# Reading substitutions in a minibinder against 3-phosphoglycerate kinase

The target is 3-phosphoglycerate kinase from Pseudomonadota.

Target sequence, possibly a single domain: MKRLCCFALSLLPLSAFAYPIEVDPQLNGTEVSYSTQDIGRDMGAILLTNLGGQAAECTAVFRNGPETPKVRKGVIQPGQNSNFTAQFGRDIIKLRIKLTCKIAK

Starting binder sequence: SLLRHPIRIAIRIAENASVEIVEIILTGLYRALQIVQDLIEEQEGGELRERLEEMRSQLDGGIQTVREILHRKND

Computed backbone of the complex, before any changes:
């Protein structure tokens, strides 16, 4: 019985621990939806989907505390989606993503 | 293109693999994508950037296909 409790605890550290992800969106008239995912202890992603009828140019700035921010930029055509991803040198404690989109010309 | 064959192979493996294996494949594709995205942001333009954007697009497509496979296996 006692070993069953220790065995169960050893399974908890699997990828079940997720760091919080905050998104600060500024969509500027675009109809972009987003969802986030922790890929691993040092990598996160944001999936952008353009639900609008016009191309959207999006920029995501990924921050993990004092580490150098990672910047991702891309144009997402109507009806398409795109992944922006970032990996840091240290484990992510809290991932902050500033997402800015604007209608592309 | 540079990533077409590796991505096709990854998809074939994922179609018949356990959920755990598919998750490993998906994580690997995300790691490749973040490397490509790092390199793109270091380029101002030119042929290298164009090749990297091609790779990014192929990885995006592969990730979406593998995610669909994963969702299907979880149903």
């Amino acid at each position: 019985m006692k070993r069953l409790c220790c065995f169960a605890l050893s399974l908890l550290p699997l990828s079940a621990f997720a760091y919080p992800i905050e998104v600060d969106p500024q969509l500027n008239g675009t109809e972009v939806s987003y969802s986030t995912q922790d890929i691993g202890r040092d990598m996160g992603a944001i999936l952008l989907t353009n639900l609008g009828g016009q191309a959207a140019e999006c920029t995501a700035v990924f921050r993990n505390g004092p580490e150098t921010p990672k910047v991702r930029k891309g144009v997402i055509q109507p009806g398409q989606n795109s992944n922006f991803t970032a990996q840091f040198g240290r484990d992510i404690i809290k991932l902050r993503i500033k997402l800015t989109c604007k209608i592309a010309k | 293109s540079l990533l077409r064959h590796p991505i096709r192979i990854a998809i074939r493996i994922a179609e018949n693999a356990s959920v755990e294996i598919v998750e490993i494949i998906l994580t690997g594709l995300y790691r490749a994508l973040q490397i490509v995205q790092d390199l793109i942001e270091e380029q101002e333009g030119g042929e290298l950037r164009e090749r990297l954007e091609e790779m990014r697009s192929q990885l995006d497509g592969g990730i979406q296909t593998v995610r669909e496979i994963l969702h299907r296996k979880n149903d």

Every structure and binding outcome here is a computed prediction, with no laboratory measurement behind it.

## 1. Q34N

Q34N, in the binder's second helix, is predicted to strengthen binding greatly. The original glutamine lies against target M43, T85, A86 and Q87, with hydrogen bonds to Q87 and, through its backbone, to T85. Asparagine is one carbon shorter and gives up the packing against A86 and Q87, but it hydrogen-bonds to target R72, T85 and Q87, including the backbone of Q87. The shorter reach may place the amide better among these polar partners. N34 is carried forward.

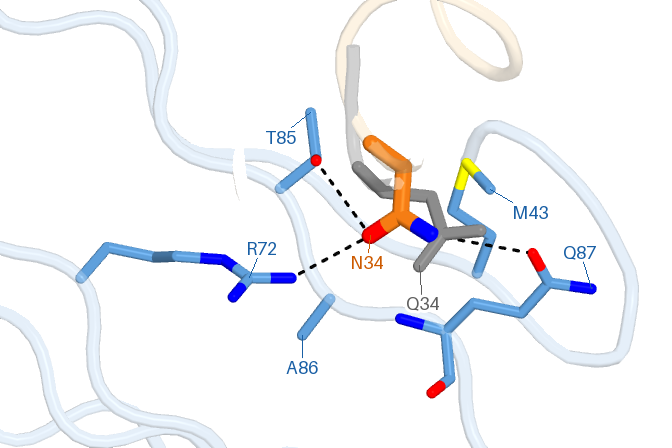
Q34N beside target M43, R72, T85, A86 and Q87, with the old side chain in gray, the new one in orange and target residues in blue. Here and below, any dashes link polar atoms that lie close in one sampled model; the text follows the consensus of the predictions, so the two can differ.

## 2. R31L and R56Q

Together, R31L in helix 2 and R56Q in helix 3 are expected to leave affinity about the same. Leucine keeps the contact that binder R31 makes with target M43 but cannot form its salt bridge to target D42. Binder R56 only grazes the target, and Q56 makes no lasting contact. The salt bridge may be dispensable, although the substitutions could also offset each other. Neither is kept from this variant.

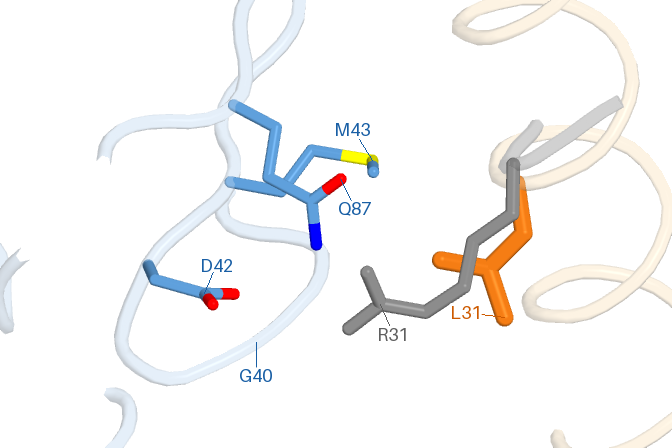
R31L with target G40, D42, M43 and Q87.

## 3. R31H and L33H

Placing histidines in helix 2 with R31H and L33H is predicted to weaken binding. Binder H31 still touches target M43 but loses the salt bridge to D42. Binder H33 preserves leucine's packing against target N83 and T85 and adds hydrogen bonds to both. Elsewhere, the hydrogen bonds from binder N34 to target T85 shift, and binder Y30 no longer rests against target N83. The added bonds may not repay these disturbances, but neither substitution can be blamed alone. Both are dropped.

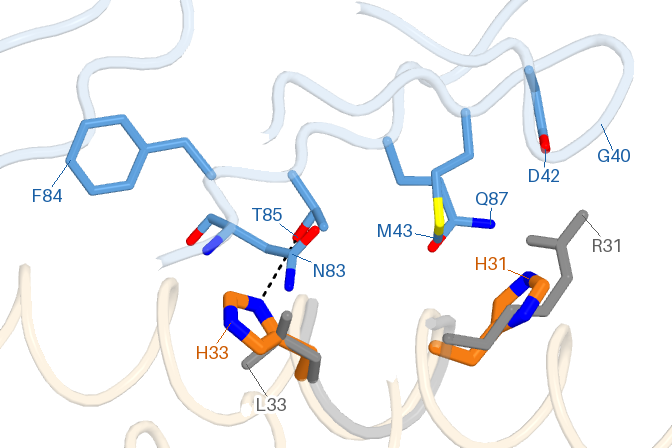
R31H and L33H near target D42, M43, N83 and T85.

## 4. D60Y

A large loss of affinity is expected from D60Y, in helix 3. The aspartate hydrogen-bonds to target S82 and N83 and also to the N83 backbone. Tyrosine leans against both residues but retains only the backbone bond. A compact carboxylate seems to suit this polar stretch of strand much better than a bulky ring, and D60 stays.

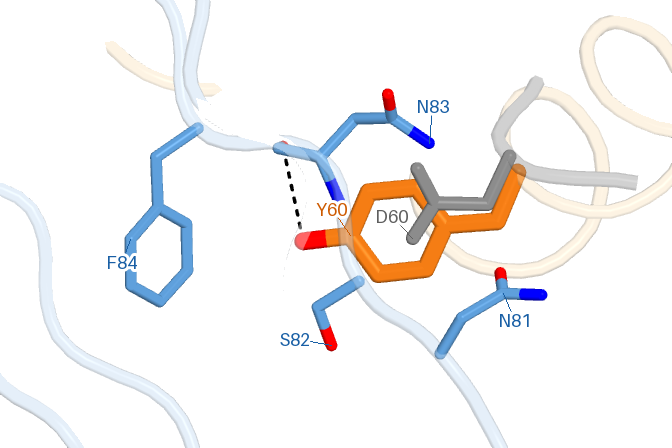
D60Y alongside target N81, S82, N83 and F84.

## 5. E41D and D60M

The variant combining E41D in helix 2 with D60M in helix 3 is predicted to weaken binding sharply. Binder D41 forms a salt bridge with target R72, which the glutamate only brushes. Binder M60 remains against target S82 but loses all of the aspartate's hydrogen bonds to S82 and N83. That loss is the likelier cause, though this pair alone cannot establish it. Neither substitution is retained.

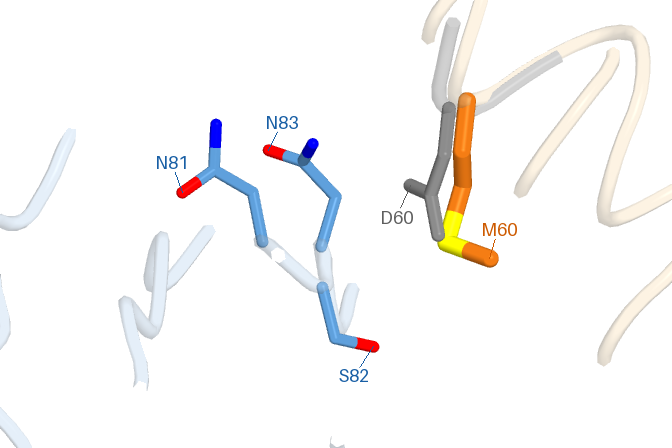
D60M, one member of the pair, with target N81, S82 and N83.

## 6. Q64K

Q64K is predicted to be harmless, with no clear benefit. This helix 3 glutamine sits at the rim of the interface, in glancing contact with target L47, N81 and N83. Lysine only skims N81 and finds no salt-bridge partner, so there appears to be little to gain or lose. The best design so far keeps Q64.

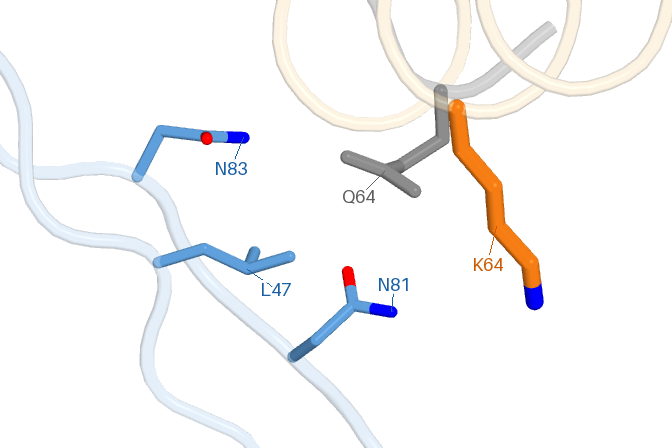
Q64K near target L47, N81 and N83.

## 7. D60M

On its own, D60M is expected to reduce affinity severely. Methionine again touches target S82 without replacing the hydrogen bonds to S82 and N83. This variant shows that D60M is enough for a large predicted loss, with no need for E41D. Like the tyrosine result, it suggests that nonpolar contact cannot stand in for polar bonding here. The substitution is set aside.

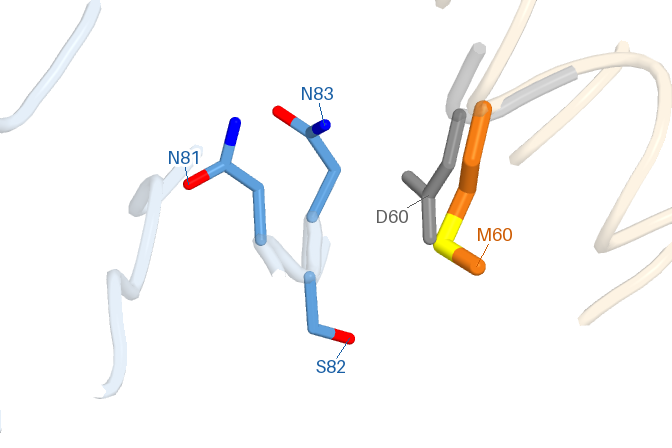
D60M facing target N81, S82 and N83.

## 8. Y30F

Removing a hydroxyl from helix 2 with Y30F is predicted to strengthen binding. Tyrosine contacts target I39, A45 and N83 and hydrogen-bonds to N83. Phenylalanine gives up that bond, keeps the packing and extends it to target Q37 and L47. Binder R67 also trades its hydrogen bond to target Q37 for contact with L47. Since I39, A45 and L47 form a nonpolar patch on the target, a plain aromatic ring probably settles there more comfortably. F30 joins N34 in the best design so far.

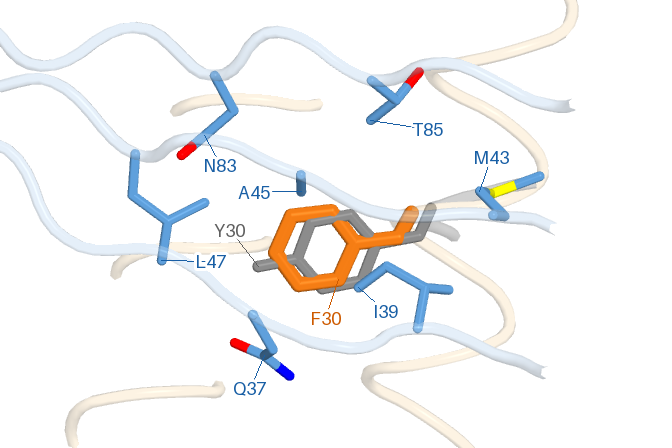
Y30F among target Q37, I39, A45, L47 and N83.

## 9. I63Q

I63Q, in helix 3, is predicted to be very harmful. Isoleucine makes only light contact with target N83. Glutamine hydrogen-bonds to that residue, while binder D60 loses its own bond to the N83 side chain. The new amide may compete with D60, and removing a hydrophobic side chain could also disturb packing between the binder's helices. A new hydrogen bond is not necessarily a net gain, and I63 remains.

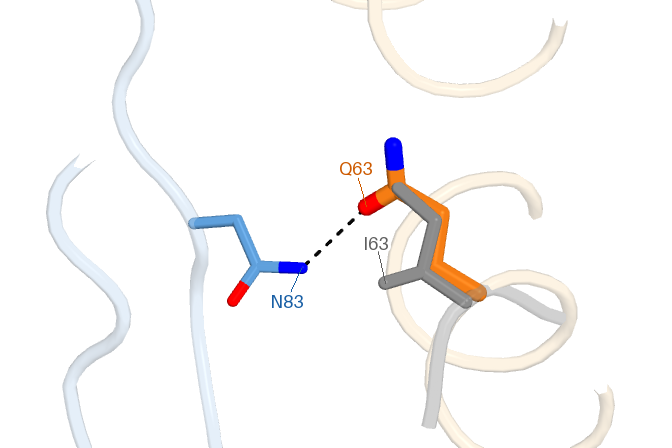
I63Q next to target N83.

## 10. L48Y

Little change in affinity is expected from L48Y. Neither leucine nor tyrosine at this helix 3 position makes persistent contact with the target, which plausibly explains why the larger side chain is tolerated. It is not carried forward.

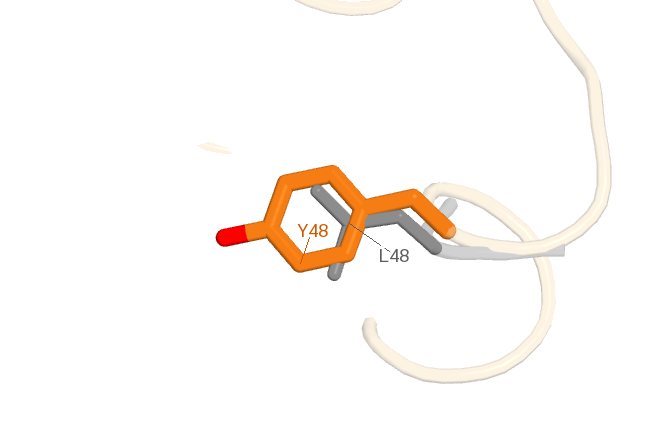
L48Y on the binder, with no target residue close enough to be drawn.

## 11. F30Q

With F30Q, binding is predicted to weaken greatly. The phenylalanine ring spans target Q37, I39, A45, L47 and N83, whereas glutamine only rests against I39 and hydrogen-bonds to target Q37. Binder L33 also loses contact with target T85, and binder D60 with target S82. A flexible polar side chain appears to cover the nonpolar patch poorly and may loosen the neighboring contacts. F30 stays.

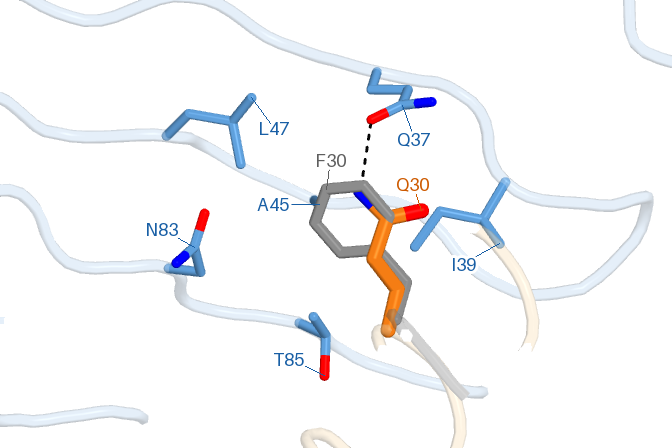
F30Q with target Q37, I39, A45, L47 and N83.

## 12. Q64N

Shortening binder Q64 through Q64N is predicted to have no appreciable effect on binding. Asparagine exchanges a faint contact with target N81 for a hydrogen bond to target N83. At the rim, such a bond may be worth little more than the bonds to water it replaces. As with lysine, the position looks tolerant, and the best design so far is unchanged.

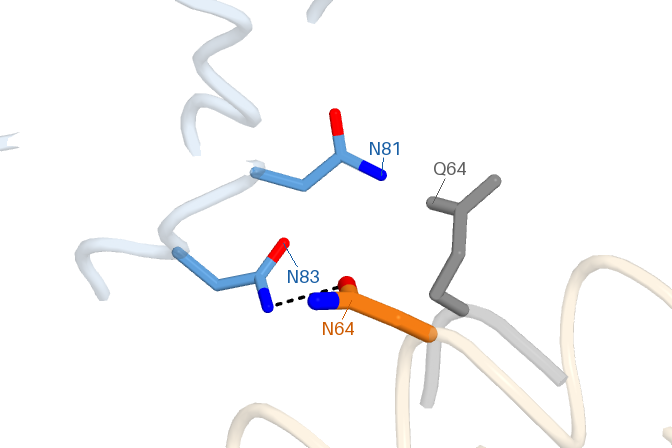
Q64N beside target N81 and N83.

## 13. R56Q and D75Q

R56Q in helix 3, paired with D75Q at the binder's C-terminus, is expected to enhance affinity. Binder R56 only grazes target S82, and Q56, D75 and Q75 all lack stable target contacts. Elsewhere, the backbone of binder Q37 gains a hydrogen bond to target R72, while binder D60 loses one to target S82. The same shifts accompany R31L with R56Q without a predicted gain, so the contacts do not explain this result. Neither substitution can be credited alone, and both are carried forward.

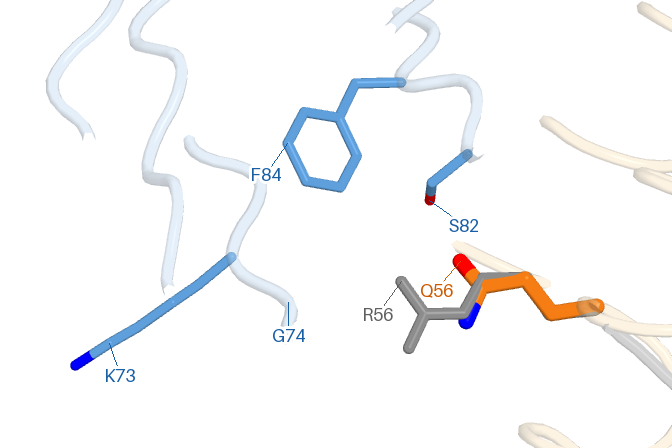
R56Q near target K73, G74, S82 and F84.

## 14. Q37V

Q37V, in the binder's second helix, is predicted to weaken binding drastically. The glutamine reaches a target strand and hydrogen-bonds to the backbone of N83 and T85, as well as to the T85 side chain. Valine can make none of these bonds and keeps only the packing against target R72. A new salt bridge between binder E41 and target R72 apparently falls well short of compensating. Binder Q37 is retained.

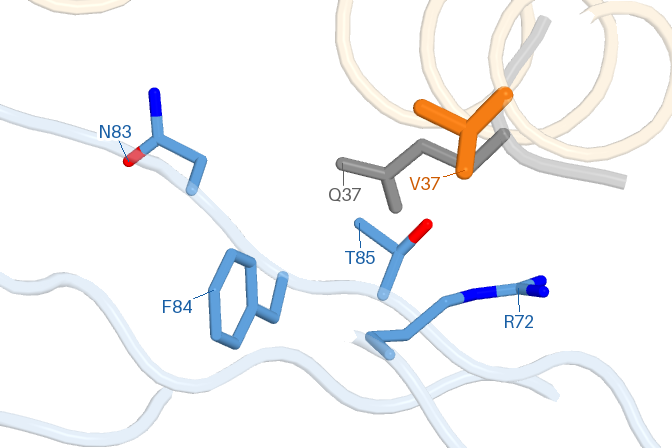
Q37V with target R72, N83, F84 and T85.

## 15. D38Y and D60N

Replacing two aspartates, through D38Y in helix 2 and D60N in helix 3, is expected to reduce affinity. Binder D38 forms salt bridges with target K70 and R72, while tyrosine merely brushes R72. Binder N60 preserves the hydrogen bonds to target N83 but no longer rests against S82. The predicted loss is smaller than with D60Y or D60M, perhaps because those bonds survive. Lost charge pairing at position 38 is a plausible cost, but the two effects cannot be separated. Both aspartates stay.

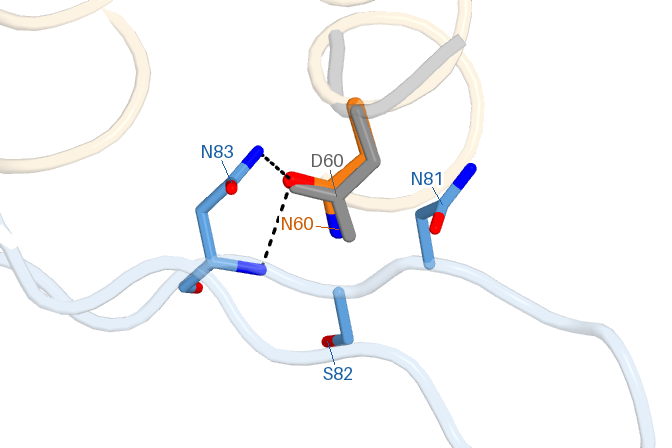
D60N alongside target N81, S82 and N83.

## 16. R31N and Q37A

The helix 2 pair R31N and Q37A is predicted to be very harmful. Binder N31 loses the salt bridge to target D42 and most of the contact with M43. Binder A37 still touches target R72, but the hydrogen bonds to R72, N83 and T85 are gone, and binder N34 also disengages from T85. The resemblance to Q37V points toward position 37, although R31N may contribute. The variant is discarded.

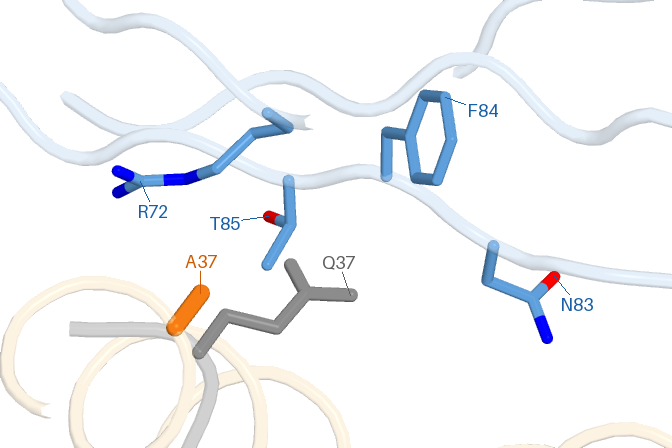
Q37A facing target R72, N83, F84 and T85.

## 17. F30R

Affinity is expected to fall steeply with F30R. Much like glutamine at this position, arginine hydrogen-bonds to target Q37 and touches I39 but gives up the ring's contacts with A45, L47 and N83. Binder R67 also loses its contact with target L47. Both polar replacements thus suggest that covering the nonpolar patch matters more than bonding to its edge. F30 is kept.

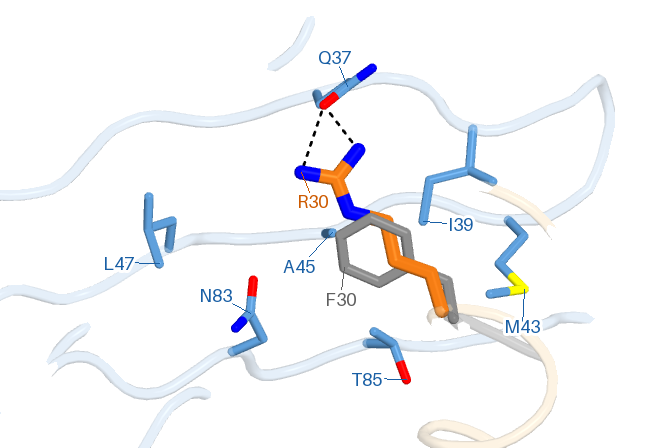
F30R among target Q37, I39, A45, L47 and N83.

## 18. R31F and Q37N

Combining R31F with Q37N is predicted to weaken binding greatly. Binder F31 lies against target I39 and M43 at the price of the salt bridge to D42. Binder N37 keeps the hydrogen bonds to target T85 but loses those to R72 and the N83 backbone. The shortening predicted to help at position 34 may leave this amide unable to span the strand, though a cost from R31F cannot be excluded. Neither substitution is adopted.

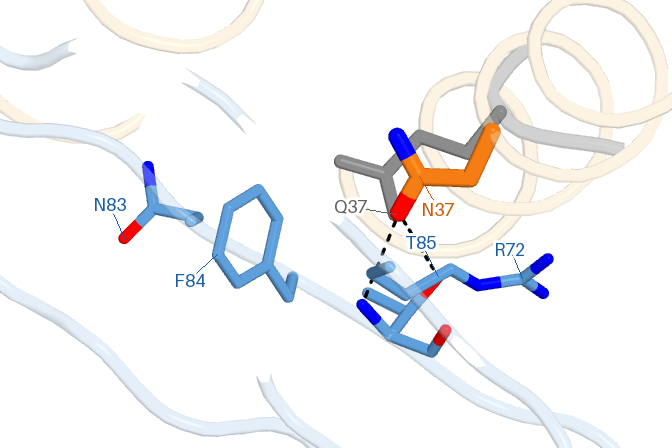
Q37N near target R72, N83, F84 and T85.

## The best design and what the target favors

The best design overall carries Y30F, Q34N, R56Q and D75Q. It is predicted to bind far more strongly than the starting design, and its interface is modelled with confidence.

Final binder sequence: SLLRHPIRIAIRIAENASVEIVEIILTGLFRALNIVQDLIEEQEGGELRERLEEMQSQLDGGIQTVREILHRKNQ

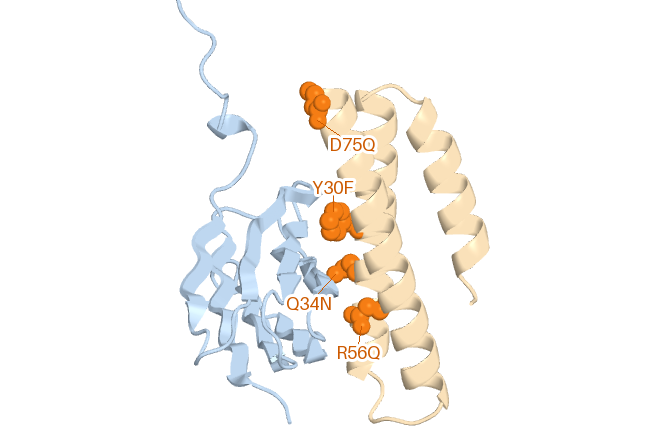
The whole final complex, with the target in pale blue, the binder in pale orange and the side chains that differ from the start as orange spheres.

The predictions favor a binder that lays helix 2 against the target's strands, supported by helix 3. Binder position 30 does best with a nonpolar aromatic ring over target I39, A45 and L47. Phenylalanine is preferred to tyrosine, and glutamine and arginine fare far worse. The amides appear to need different lengths: a short asparagine at binder position 34 beside target M43 and T85, and a longer glutamine at 37 to reach the backbone of target N83 and T85. At binder position 60, the preference is for a compact aspartate that hydrogen-bonds to target N83.

The favored design also keeps binder D38 paired with target K70 and R72, binder L33 against target N83 and T85, and binder R31 paired with target D42. Their individual importance is less certain, since each is changed only in combination. The glutamines at binder positions 56 and 75 are likewise supported only as a pair, while positions 48 and 64 tolerate the substitutions tried.

The predictions argue against strongly polar side chains at binder position 30, shorter ones at 37, bulky hydrophobic ones at 60, and glutamine in place of I63. An added hydrogen bond or salt bridge is not expected to make up for uncovering the nonpolar patch or breaking the bonds to the target strand around N83 and T85.